Side-chain replacements in a nanobody against a Helicobacter DUF3343 protein

The target is a DUF3343 domain-containing protein from Helicobacter.

Target sequence: MIKGYVLVFTTSSAFESEAILKDLGITIKLVPTPREFSSDCGISVYFEASKEEFDIIPNALNSAKIEYEIKKI

Starting nanobody, numbered sequentially along the chain: QVQLVESGGGSVQAGGSLRLSCAASGSTGSINLMGWFRQAPGKEREGVAALLTRSGDTYYADSVKGRFTVSLDNAKNTVYLQMNSLKPEDTALYYCAASPVRTTDLSDPEFYNYWGQGTQVTVSA

The predicted pose of the binder on its target:
Amino acid sequence: MIKGYVLVFTTSSAFESEAILKDLGITIKLVPTPREFSSDCGISVYFEASKEEFDIIPNALNSAKIEYEIKKI
Amino acid sequence: QVQLVESGGGSVQAGGSLRLSCAASGSTGSINLMGWFRQAPGKEREGVAALLTRSGDTYYADSVKGRFTVSLDNAKNTVYLQMNSLKPEDTALYYCAASPVRTTDLSDPEFYNYWGQGTQVTVSA
């Protein structure tokens, strides 16, 4: 189980990322961005995913042309 | 779907040099991250060197800084690892890896989707 954050630069990207990952059936939650991570946006998408689910995330976000950075915990 | 094929491994005496190549084929336009990992017997796989294909930013493990250079030929979809001043401690199976992910954690193997078969590097004293 991979746990991490999709860090984004705008609130619209956070909501769009949430919608995309929710539609893929990935366990997610909008959360305040952890202070140890740099981001222009105070909101991030927390996720919990299997390796198989995680492998889908970058392609889905890239196809939607979302600017993001993924951090694993 | 991306396939990675490593080449260039072999045996060399300490102080010598080797150049590893990794040719990527398939849907290579989606790749944002390419790099090299290694695994010695009884040890965990560790990140050696990596680069972001769009910016050219690179990562090197502390143990190889100044001796190894990672580079990319976009026209050939091929990443290279130039290994100079080789030490017996560099002996390992070396893997090429790639991913569409955007991250600054270039050394974490869980971020890499595609892996080559590995090429053996053996450095004798």

All structures and outcomes here are computed predictions, untested by experiment.

The first trial changes the binder from E to Q at position 110, and it is predicted to bind about as before. In the binder's CDR3 loop, E110 packs against target I2, hydrogen-bonds through its backbone to target K51 and forms a salt bridge with target K72. Glutamine trades the salt bridge for a hydrogen bond and packing with K72, apparently an even exchange. The starting design remains the current lead.

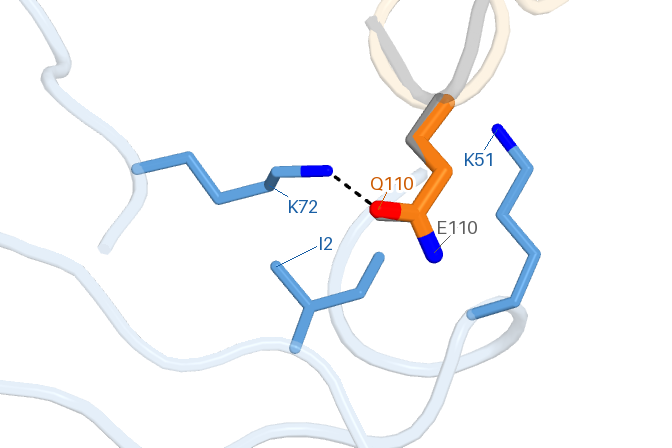
E to Q at position 110, with the old side chain gray, the new one orange, and target I2, K51 and K72 blue. In every panel, a dashed line is a polar contact in that particular model; the text goes by what most predictions agree on, which may be fewer bonds.

If V to I at position 101 is introduced, binding is expected to stay about the same. This CDR3 valine rests on target P58, in a helix, and I70, in a strand. Isoleucine also reaches target F54, but the added hydrophobic contact brings no clear benefit, and valine stays.

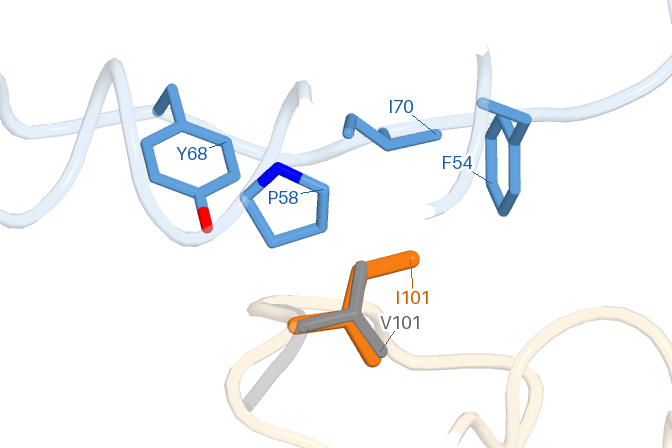
V to I at position 101, beside target F54, P58, Y68 and I70.

For a variant combining V to H at position 101, R to K at 102 and T to S at 103, predicted affinity falls steeply. In the current lead, binder R102 forms a salt bridge with target E67, lies against Y68 and makes backbone hydrogen bonds to Y68 and I70, while binder T103 hydrogen-bonds to the I70 backbone. The variant cannot be placed reliably on the target and is dropped. No single replacement can be blamed.

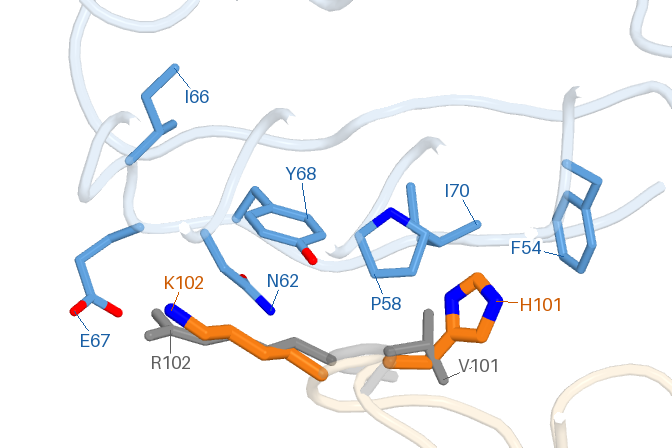
V to H at position 101 and R to K at 102, near target P58, E67, Y68 and I70.

With E to D at position 110, the binder is predicted to bind more readily. Aspartate keeps the contacts with target I2, K51 and K72, including the salt bridge. Nearby, binder D108 gains packing on K72, while binder T104 loses its packing on target E69. The shorter, less flexible acid may let the loop settle more snugly around K72. This variant becomes the current lead.

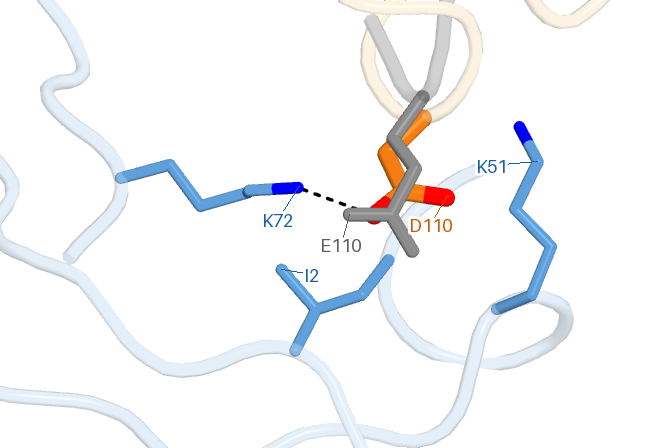
E to D at position 110, beside target I2, K51 and K72.

If D to P at position 108 is introduced, modelled binding weakens greatly. Binder D108 lies against target K72 and pairs with its charge, whereas the proline variant has no dependable bound structure. Proline both removes the acid and constrains the backbone, and either could be responsible. D108 stays.

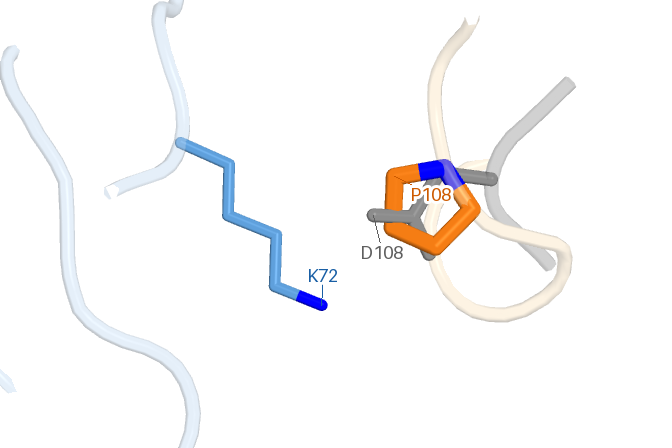
D to P at position 108, beside target K72.

Predicted affinity for the variant with N to A at position 32 goes down. This CDR1 asparagine only grazes target N62, and alanine makes no lasting contact, although binder R54 gains a salt bridge with target E67. The contacts do not readily explain the loss, and N32 is retained.

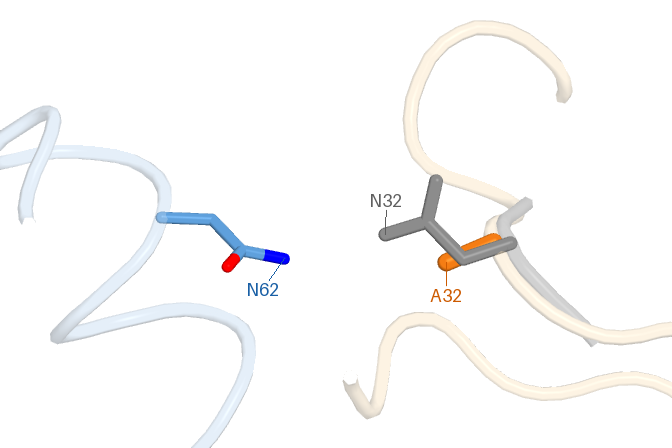
N to A at position 32, near target N62.

With R to T at position 102, the binder is predicted to bind far less readily, and its position on the target becomes uncertain. Threonine could in principle make the same backbone hydrogen bonds, but it lacks the charge to pair with target E67 and the length to lie along Y68. The arginine side chain probably helps hold this stretch against the target, and it is kept.

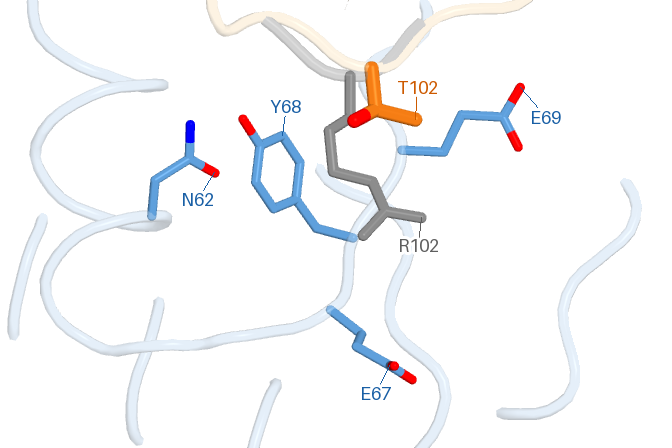
R to T at position 102, near target N62, E67, Y68 and E69.

If T to V at position 103, T to F at 104 and Y to N at 112 are introduced together, binding is expected to weaken sharply. The binder's threonines hydrogen-bond to the target strand, T103 to the I70 backbone and T104 to E69 and K71, and the backbone of binder Y112 bonds to target K51. Valine and phenylalanine have no hydroxyl to offer, which may be why no convincing complex forms, though the effects cannot be separated. The current lead stands.

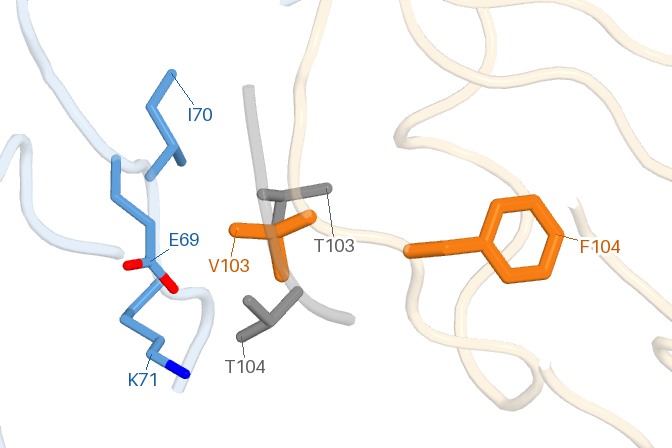
T to V at position 103 and T to F at 104, laid onto the earlier design's pose beside target E69, I70 and K71.

Predicted affinity for the variant with N to K at position 113 goes up. Both residues, late in CDR3, pack against D55 on the target helix. Binder T104 regains its packing on target E69, and binder F111 adds contact with target K71. A positive charge may suit the acidic D55, but no salt bridge appears, so the gain could instead reflect a better-seated loop. This variant becomes the current lead.

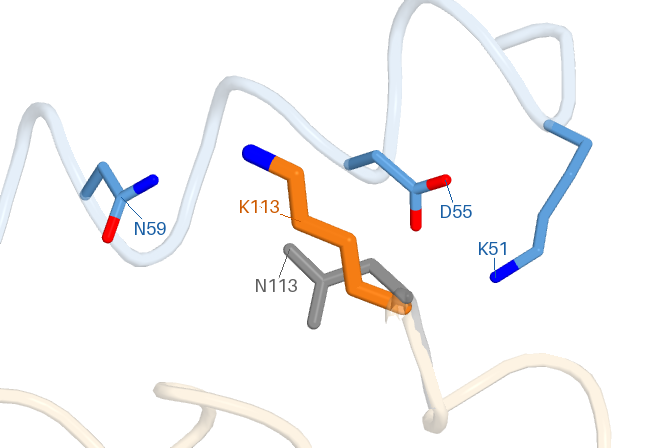
N to K at position 113, near target K51, D55 and N59.

With P to L at position 109, the binder is predicted to bind much as before. Either residue merely brushes target K51, which suggests that this side chain contributes little to the interface. Binder F111 loses its contact with target K71 at no evident cost. The replacement is not carried forward.

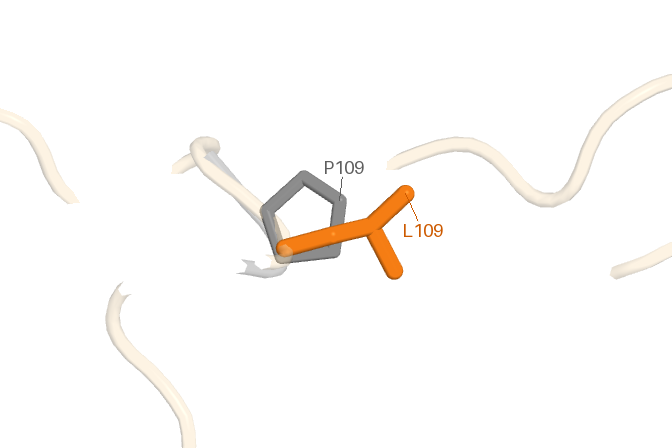
P to L at position 109, with no target residue close enough to be drawn.

If T to Y at position 103 is introduced, computed binding drops sharply, and no trustworthy placement remains. The small threonine brings its hydroxyl right up to the backbone of target I70. Tyrosine carries its hydroxyl at the far end of a bulky ring, which probably cannot fit so close to the strand. T103 stays.

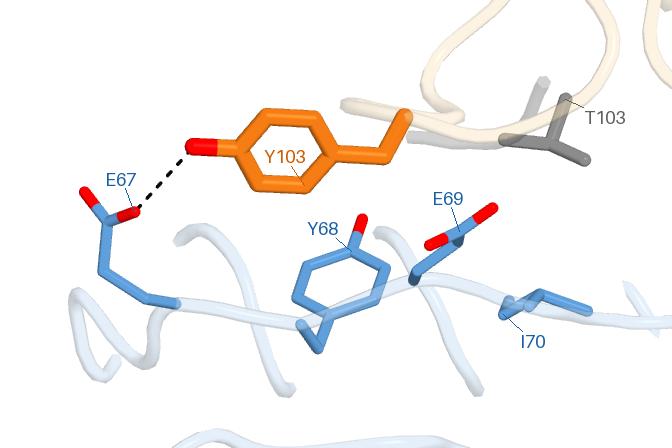
T to Y at position 103, beside target E67, Y68, E69 and I70.

Predicted affinity for the variant with D to Y at position 108 goes far down. The salt bridge to target K72 is no longer possible, and the complex is poorly defined. Since tyrosine and proline fare alike despite their different shapes, the small acid itself is probably what matters. It is retained.

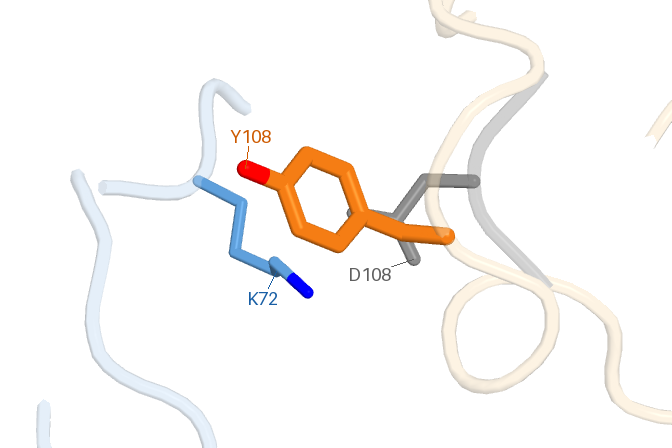
D to Y at position 108, laid onto the earlier design's pose beside target K72.

With Y to D at position 112, the binder is predicted to bind much less readily and has no settled position. Binder Y112 meets target K51 through its backbone, so the contacts alone do not explain this. The ring may support the shape of CDR3, or an acid may be unwelcome near target D55. Y112 stays.

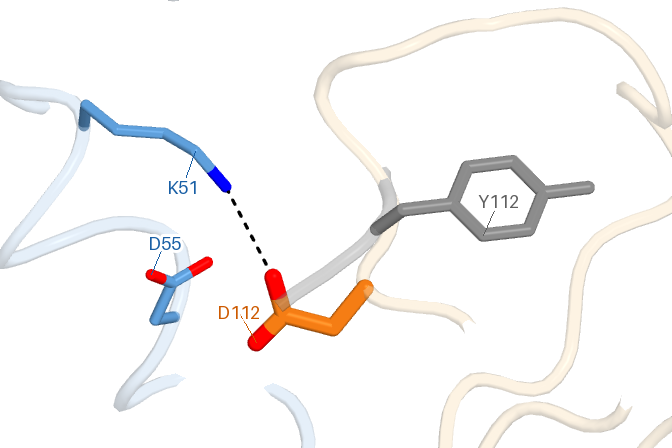
Y to D at position 112, near target K51 and D55.

If V to I at position 101, P to L at 109 and D to T at 110 are introduced together, binding is expected to weaken. Binder I101 again reaches target F54, and L109 makes no steady contact. T110 still bonds to target K51, but gives up packing on I2 and K72 and has a hydrogen bond to K72 in place of the salt bridge. Binder K113 gains a bond to the D55 backbone, and F111 loses contact with K71. The first two replacements were each neutral alone, so T110 is the likeliest cause, though it is not isolated. The current lead is unchanged.

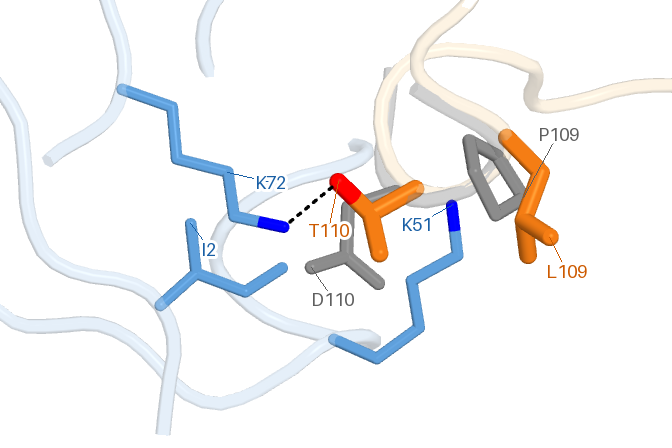
P to L at position 109 and D to T at 110, with target I2, K51 and K72.

For a variant combining L to N at position 52, F to L at 111 and K to T at 113, predicted affinity goes up. Binder position 52, in CDR2, has no persistent target contact before or after. Binder F111 spans target F54, I70, K71 and K72, whereas leucine touches only F54. Binder T113 keeps the packing on target D55 and adds a hydrogen bond to it. That bond may help, but the gain belongs to the set as a whole. All three are carried into the current lead.

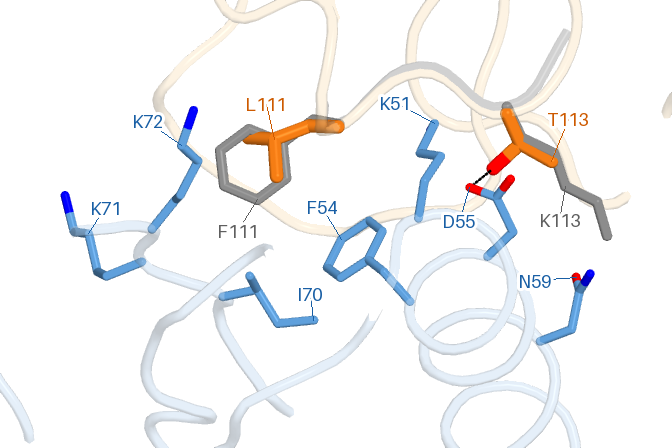
F to L at position 111 and K to T at 113, near target F54, D55, I70, K71 and K72.

With D to E at position 110, L to A at 111 and Y to K at 112, the binder is predicted to bind far less readily, and no reliable complex emerges. The variant undoes the favorable shortening of the acid at target K72, shrinks the side chain resting on target F54 and removes the tyrosine ring. Each could contribute, and none is kept.

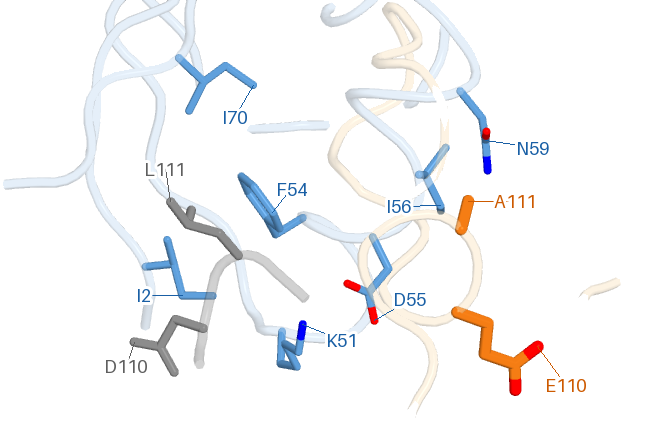
D to E at position 110 and L to A at 111, laid onto the earlier design's pose near target I2, K51, F54 and I70.

The best design overall carries L to N at position 52, E to D at 110, F to L at 111 and N to T at 113. Its modelled interface is well defined, and it is predicted to bind far better than the starting nanobody.

Final sequence: QVQLVESGGGSVQAGGSLRLSCAASGSTGSINLMGWFRQAPGKEREGVAALNTRSGDTYYADSVKGRFTVSLDNAKNTVYLQMNSLKPEDTALYYCAASPVRTTDLSDPDLYTYWGQGTQVTVSA

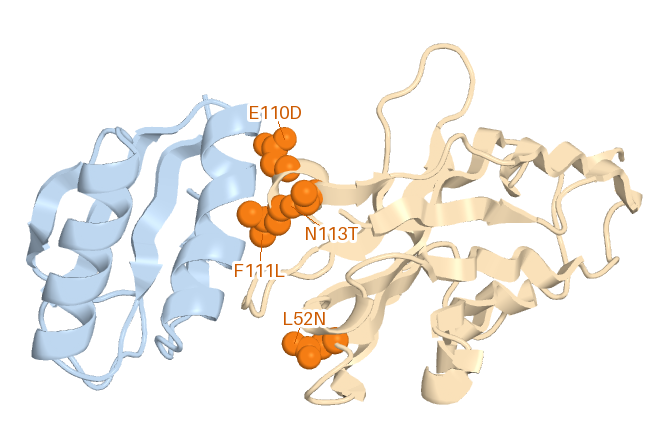
The final complex, with the target pale blue, the binder pale orange, and side chains that differ from the start as orange spheres.

The predictions favor a binder whose CDR3 spans the target's strand around I70 and its helix from K51 to N62. Along the strand, they favor R102, packed on target Y68 with backbone bonds to Y68 and I70, although its salt bridge to E67 is absent from the best design. Small hydroxyl side chains at 103 and 104 bond to the I70 backbone and to E69 and K71. Target K72 is best met by aspartates at binder positions 108 and 110, with 108 appearing the less forgiving.

Along the helix, binder P100 lies against target P58 and N59 and bonds through its backbone to N62. The predictions favor valine or isoleucine at 101 against P58 and I70, a hydrophobic residue such as leucine at 111 against F54, tyrosine at 112, and threonine or lysine at 113 beside D55. They argue against threonine at 102, a bulky ring at 103, loss of the acid at 108, an acid at 112 and alanine at 32. Extra hydrophobic contact alone brings no clear predicted gain.